# Design review: a nanobody against the Lon protease homolog 2 proteolytic domain

Target, the Lon proteolytic domain of peroxisomal Lon protease homolog 2 from *Aspergillus niger*: HGRPGVVTGLVAYSTGGQGSILFIEVADMPGNGRVQLTGKLGDVLKESVEVALTWVKAHAFELGLTADPTEDIMKNRSLHVHCPSGAIPKDGPSAGLAHTMGLISLFTGKAVPPSVAMTGEVSLRGKVMPVGGIKEKLIGALRAGVKTVLLPHHNRKDVKDVPQEVSEGLEIVYVTHIWEAIRQVWPD

Starting nanobody (sequential numbering on both chains): QVKLEESGGGLVQAGRSLRLSCAASEHLSGLLTMGWFRQAPGKERESVAVIMIDLNVTSYADSVKGRFTISRDNAKKTLYLQMNSLKPEDTAVYYCAALYDLEDEEWSWGQGTQVTVSS

Predicted structure:
Amino acid sequence: HGRPGVVTGLVAYSTGGQGSILFIEVADMPGNGRVQLTGKLGDVLKESVEVALTWVKAHAFELGLTADPTEDIMKNRSLHVHCPSGAIPKDGPSAGLAHTMGLISLFTGKAVPPSVAMTGEVSLRGKVMPVGGIKEKLIGALRAGVKTVLLPHHNRKDVKDVPQEVSEGLEIVYVTHIWEAIRQVWPD
Amino acid sequence: QVKLEESGGGLVQAGRSLRLSCAASEHLSGLLTMGWFRQAPGKERESVAVIMIDLNVTSYADSVKGRFTISRDNAKKTLYLQMNSLKPEDTAVYYCAALYDLEDEEWSWGQGTQVTVSS
Repeated sequence: HGRPGVVTGLVAYSTGGQGSILFIEVADMPGNGRVQLTGKLGDVLKESVEVALTWVKAHAFELGLTADPTEDIMKNRSLHVHCPSGAIPKDGPSAGLAHTMGLISLFTGKAVPPSVAMTGEVSLRGKVMPVGGIKEKLIGALRAGVKTVLLPHHNRKDVKDVPQEVSEGLEIVYVTHIWEAIRQVWPD
Repeated sequence: QVKLEESGGGLVQAGRSLRLSCAASEHLSGLLTMGWFRQAPGKERESVAVIMIDLNVTSYADSVKGRFTISRDNAKKTLYLQMNSLKPEDTAVYYCAALYDLEDEEWSWGQGTQVTVSS
């Protein structure tokens, strides 16, 4: 539900033209900066989580998490990232944006609304990169009762293949950067 | 580019308080992050307090925690720094800064306001 560190991602599966929501859970614990990943997709998720964490650490000052730009926000904590899906996605989890928003949610204590889902990969500069499986992801989001979906800006062309009933049943918000996602999820 | 103007500095006795103001040319909701910085003679500029606007998340330098409070008034387009229990070590030029473009990570800076704390 709406708890800090829980984000609704989207997944498209290899077969059947199917997709679903995917809850990504990030929790912290006392520790020395380690990141543990669990779920069948652990190896696939590892690089995505590392990029997300790098971006959050590098921008901790700008995010208001520290007044010391040289501080390592992981110095006294470790993280556990859990992604419980057992099925193999066709283009990987494409969960970089979700991981980044989950980390921000955890560190700030601000929950992402459960009615918001998102997909996209993120670069080390925080750009939201296009992903595959948009049709399957949007159908899965609508069926799961999602109201708003954040998509990479450059996936706008892929929404054309989505049944009009699905695209009109969702508020689709295109983003190019993590800051745009923050503003959409947590408007001032 | 947002324009920032600080005010409220001056000479004050140790133990007393000052409130700095920073007037912005744009609504604060259009900015990403704002902060107060200071630079004492012969020292590098240092961060004092930061607020991430959308999340209303704040952090403070260790040297000012418990004494300084960052706040804002969106209707007045103004950021504040309430400085209590001032010490001679707080003597510096204080700057307001705002981040408005993350892709280039560009900050806009005010001209600064002098705070001098006498013993």

All structures and outcomes here are computed predictions, and none has been confirmed by experiment.

## Round 1: G30W/W107H

In the binder, G30 of CDR1 grazes the target's R183, and W107 of CDR3 rests against the target's F61. Predicted effect on affinity, G30W/W107H: severely detrimental.

The variant cannot be placed reliably on the target. Tryptophan may crowd position 30, or histidine may cover F61 poorly, but the two effects cannot be separated. The starting design remains the incumbent.

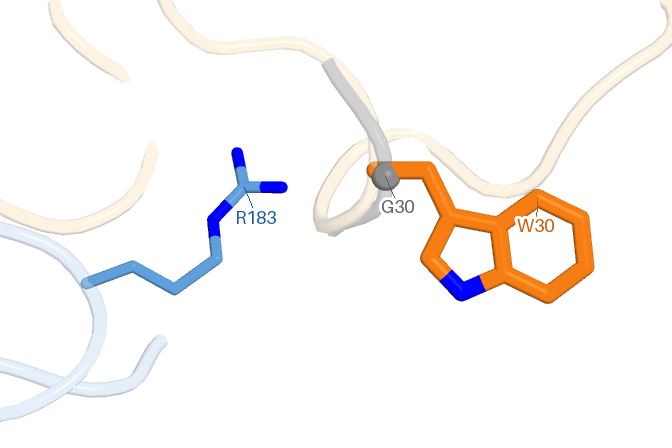
G30W near the target's R183, with the variant laid onto the earlier pose, the old side chain gray, the new one orange and target residues blue. In every panel, a dashed line is a polar contact in that particular model; a bond that most other predictions lack is treated as absent in the text.

## Round 2: L31W

The binder's L31, in CDR1, makes a backbone hydrogen bond with the target's R183. After L31W, the binder is predicted to bind more loosely.

W31 only brushes R183, and the binder's S29 and I53 both lose the target's D188. The bulky ring probably shifts the loop without adding useful contact. The swap is dropped.

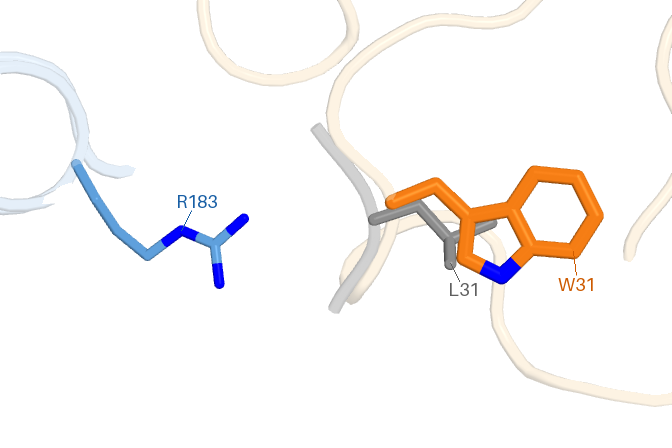
L31W beside the target's R183.

## Round 3: S29L/L55F

The binder's S29 (CDR1) lies against the target's D188, and its L55 (CDR2) against the target's K110 and W186. When S29L/L55F is applied, modelled contact with the target should weaken sharply.

No credible pose emerges. Both swaps add bulk and either could spoil the fit, so neither can be blamed individually. The incumbent stands.

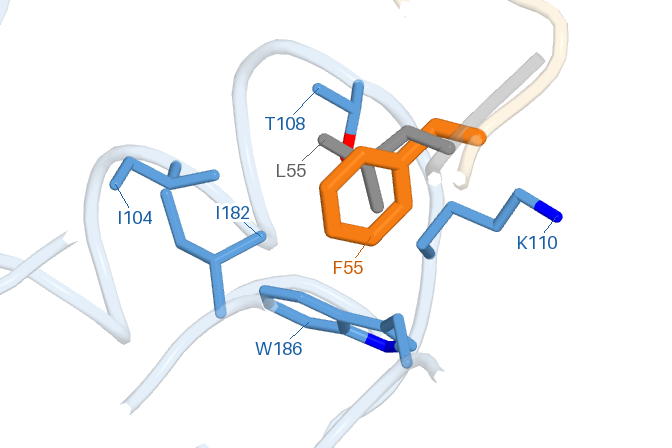
L55F laid onto the earlier pose, among the target's I104, T108, K110, I182 and W186.

## Round 4: D54A

In CDR2, the binder's D54 sits against the target's R183 and forms a salt bridge with it. Predicted affinity for the D54A variant goes up.

A54 makes only light contact with the target's I182, W186 and D188. The salt bridge goes, as do the binder's contacts from L31 to R183, V50 to F61 and I53 to D188. These losses do not explain the gain. Possibly aspartate costs more to desolvate, so near the acidic D188, than its bridge repays. D54A becomes the incumbent.

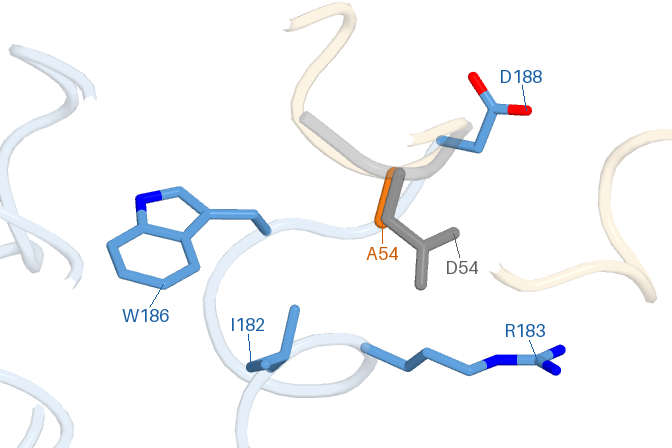
D54A with the target's I182, R183, W186 and D188.

## Round 5: L102Q

The binder's L102, in CDR3, now leans on the target's W55, H59 and E62. If L102Q is tested, it is expected to come out level with the incumbent.

Q102 just reaches the target's E180. Elsewhere, the binder's L31 regains the hydrogen bond to R183 as G30 loses one, V50 returns to F61, and R72 loses its salt bridge with D188. Leucine appears dispensable at 102, but the swap is not kept.

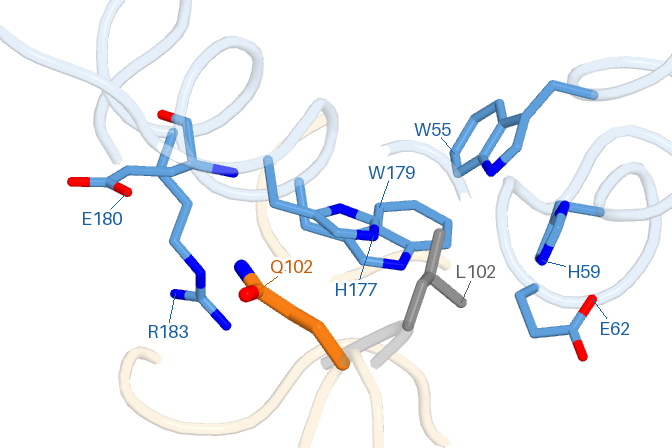
L102Q with the target's W55, H59, E62, H177, W179, E180 and R183.

## Round 6: G30S/L102P

The binder's G30 has a backbone hydrogen bond with the target's R183, and L102 still meets the target's W55, H59 and E62. If G30S/L102P were made, predicted binding would probably be untouched.

S30 only skims R183, while P102 settles against the target's W179. The binder's M52 gains contact with W179 as D101 loses it, and E105 gives up a hydrogen bond to H59. The exchanges may simply balance. The incumbent is unchanged.

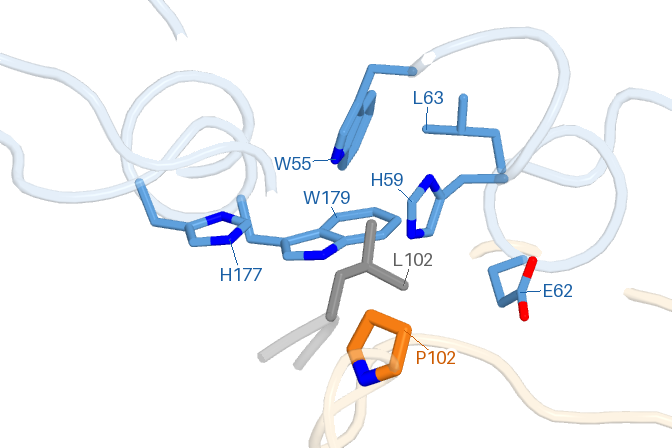
L102P with the target's W55, H59, E62, L63, H177 and W179.

## Round 7: S59R

The binder's S59, in CDR2, hydrogen-bonds to the backbone of the target's G64, L65 and T66, and nestles against T66 and A67. Expected effect on affinity, S59R: strongly detrimental.

The complex is no longer predicted with confidence. A small hydroxyl can tuck close to a loop's backbone, whereas arginine probably cannot fit the space or reproduce those bonds. Serine stays.

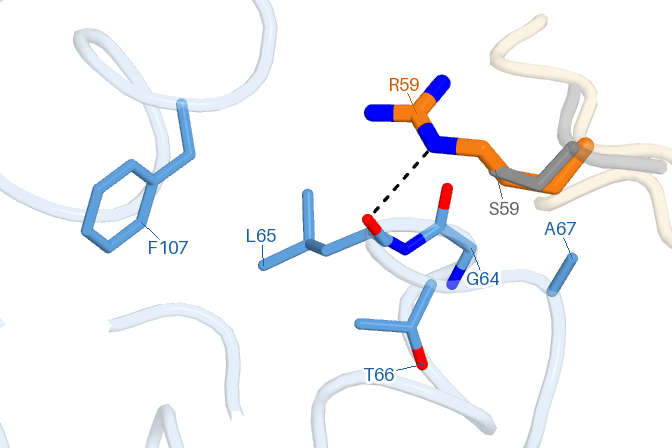
S59R with the target's G64, L65, T66, A67 and F107.

## Round 8: M52N

The binder's M52, in CDR2, makes hydrophobic contact with the target's L63 and I182. After M52N, the binder is predicted to bind tighter.

N52 keeps the L63 contact and adds a hydrogen bond to the backbone of the target's E62. The binder's V50, A54 and L55 pick up F61, R183 and I104, respectively. Its D101 leaves W179, and its E105 loses both the bond to H59 and an unfavorable closeness to the acidic E62.

A shorter side chain that satisfies a backbone group plausibly lets CDR2 seat more snugly. The incumbent is now M52N/D54A.

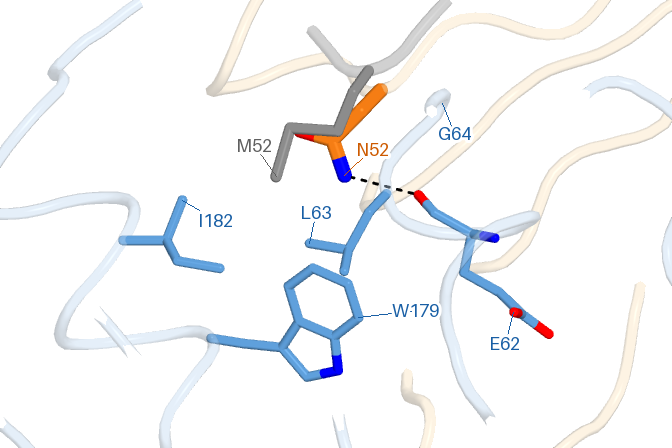
M52N with the target's E62, L63, G64, W179 and I182.

## Round 9: S29T/I53V

Here the binder's S29 bonds through backbone to the target's R183, and its I53 (CDR2) lightly touches the target's D188. When S29T/I53V is applied, predicted contact with the target should persist unchanged.

T29 and V53 reproduce those interactions. This seems reasonable for conservative swaps at a backbone bond and a marginal contact. Neither is carried forward.

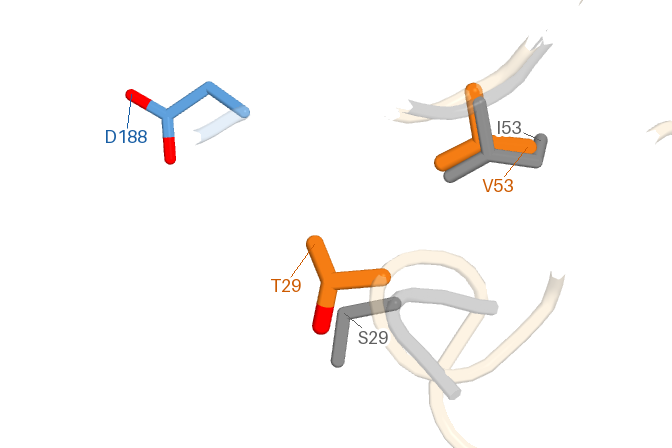
S29T/I53V with the target's D188.

## Round 10: L32E

The binder's L32, in CDR1, lies against the target's W179. Predicted affinity for the L32E variant goes down.

E32 forms a salt bridge with the target's R183, but the W179 contact disappears, along with the backbone bond from the binder's G30 to R183. Hydrophobic cover for the tryptophan appears to be worth more than the charge pair, much as R183 failed to reward an acid in round 4. The swap is dropped.

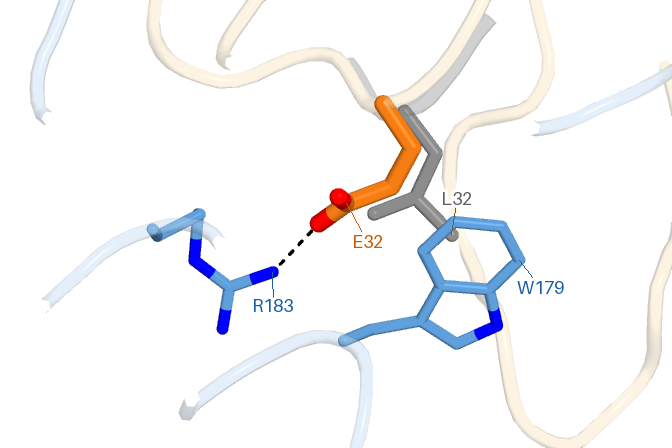
L32E with the target's W179 and R183.

## Round 11: L32I/A54S

The binder's L32 covers the target's W179, and its A54 rests against the target's R183. If L32I/A54S is tested, it is expected to come out ahead of the incumbent.

I32 keeps the W179 contact, and S54 lightly touches the target's I182, R183, W186, P187 and D188. Isoleucine may fit the ring better, or a small hydroxyl may suit this partly polar patch. Neither swap is tried alone, so the credit belongs to the pair, and both join the incumbent.

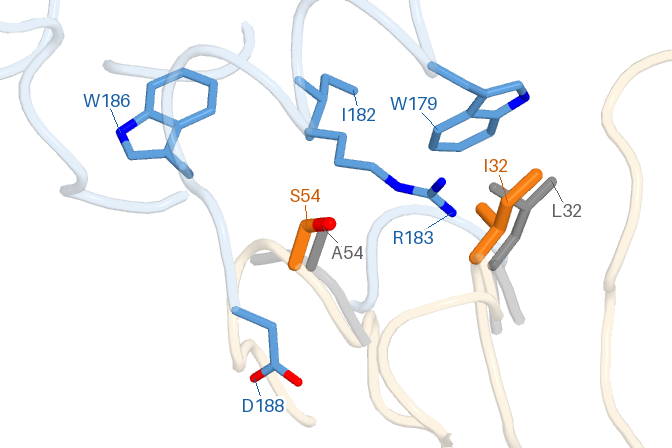
L32I/A54S with the target's W179, I182, R183, W186 and D188.

## Round 12: N52R

The binder's N52 hydrogen-bonds to the backbone of the target's E62 and contacts L63. If N52R were made, binding would probably be badly compromised, according to the prediction.

The variant finds no dependable pose. This site accepts methionine and prefers asparagine, so arginine's greater length and charge are the likely problem, even with the acidic E62 nearby. Asparagine stays.

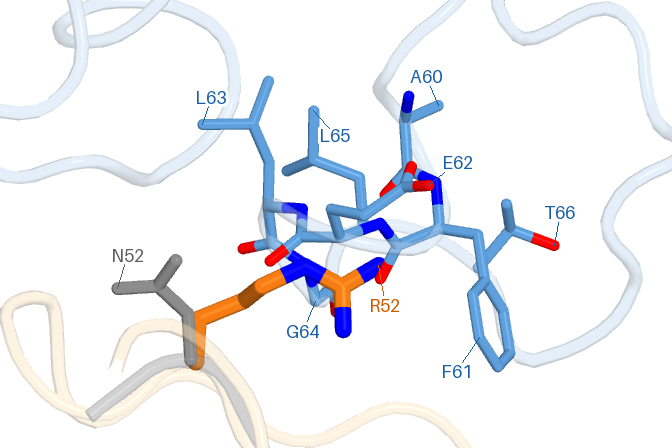
N52R laid onto the earlier pose, beside the target's A60, F61, E62, L63, G64, L65 and T66.

## Round 13: S29D

In the incumbent, the binder's S29 is back against the target's D188. Effect on affinity, S29D: none expected.

D29 holds no consistent contact with the target, perhaps because like charges repel. The binder's K76 forms a salt bridge with D188 as N74 loses its hydrogen bond there, and D101 regains W179. This edge of the interface seems able to trade partners at little cost. The swap is not kept.

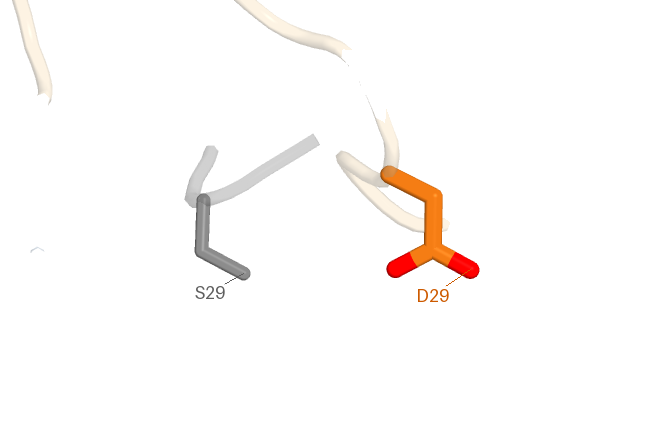
S29D, with the old binder laid onto the new pose and no target residue close enough to be drawn.

## Round 14: L102P/E105P

In CDR3, the binder's L102 now touches the target's W179 and E180, while E105 has no lasting partner on the target. After L102P/E105P, the binder is expected to bind as before.

P102 lies against the target's H177 and W179, and P105 stays unengaged. Proline restricts the backbone, yet this loop appears to tolerate it without profit. The incumbent stands.

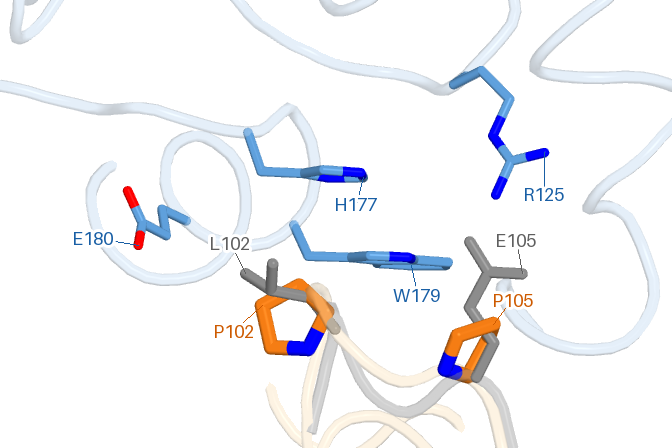
L102P/E105P with the target's R125, H177, W179 and E180.

## Round 15: S54F

The binder's S54 makes glancing contacts with the target's I182, R183, W186, P187 and D188. When S54F is applied, modelled contact with the target should weaken overall.

F54 presses against R183, P187 and D188. The binder gains a K77 salt bridge to D188 and an E105 hydrogen bond to W179, but its L55 loses I182 and its N74 loses D188. The ring may displace better-placed neighbors, consistent with the preference for small, neutral residues here. Serine stays.

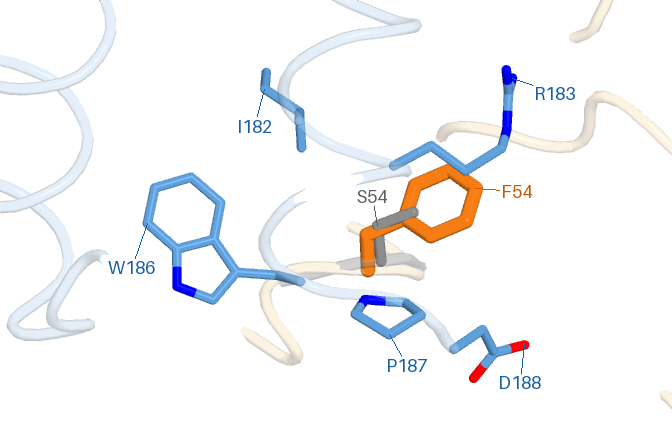
S54F with the target's I182, R183, W186, P187 and D188.

## Round 16: I53N

The binder's I53 sits against the target's D188. Predicted affinity for the I53N variant stays the same.

N53 makes only faint contact, and the binder's framework residues R72 and N74 lose their salt bridge and hydrogen bond to D188. The flat outcome suggests that these interactions contribute little. The swap is not kept.

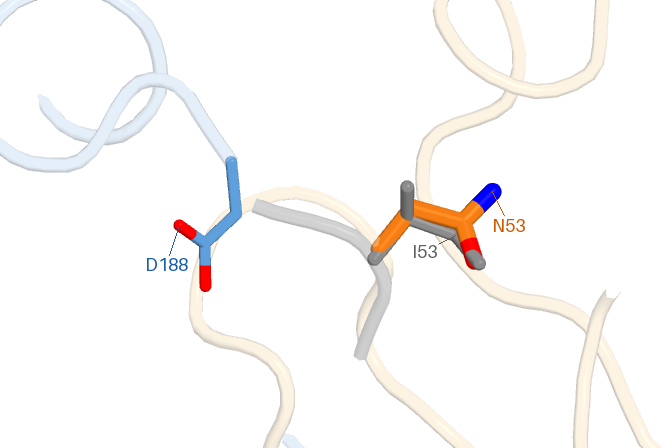
I53N beside the target's D188.

## The resulting design

The best design is the round 11 variant, L32I/M52N/D54S relative to the start. It is predicted to bind far better than the starting nanobody, with a confidently modelled interface.

Final sequence: QVKLEESGGGLVQAGRSLRLSCAASEHLSGLITMGWFRQAPGKERESVAVINISLNVTSYADSVKGRFTISRDNAKKTLYLQMNSLKPEDTAVYYCAALYDLEDEEWSWGQGTQVTVSS

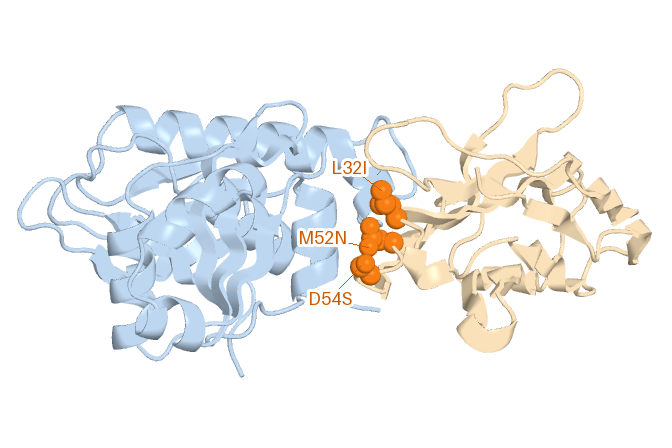
The whole final complex, with the target pale blue, the binder pale orange and the side chains that differ from the start as orange spheres.

## What this target wants

The predictions favor a close fit along the target's F61 to A67 stretch, with compact polar side chains bonding to its backbone. The binder's N52 and T33 address E62, S59 follows G64 to T66, and S47 reaches A67. The binder's F37, V50 and W107 surround the target's F61, although their individual contributions are not isolated.

Nearby, the predictions favor an aliphatic residue at binder position 32 against the target's W179, and a small, neutral one, alanine or serine, at 54. The binder's L55 lies among the target's I104, T108, I182 and W186. It is changed only within a pair that fares badly, so keeping it is the cautious choice.

Binder positions 29, 53, 102 and 105 accept some substitutions with no predicted gain, and contacts with the target's D188 look interchangeable. The predictions argue against arginine at binder positions 52 and 59, bulky aromatics at 31 and 54, and acids at 32 or 54, even though these form salt bridges with the target's R183.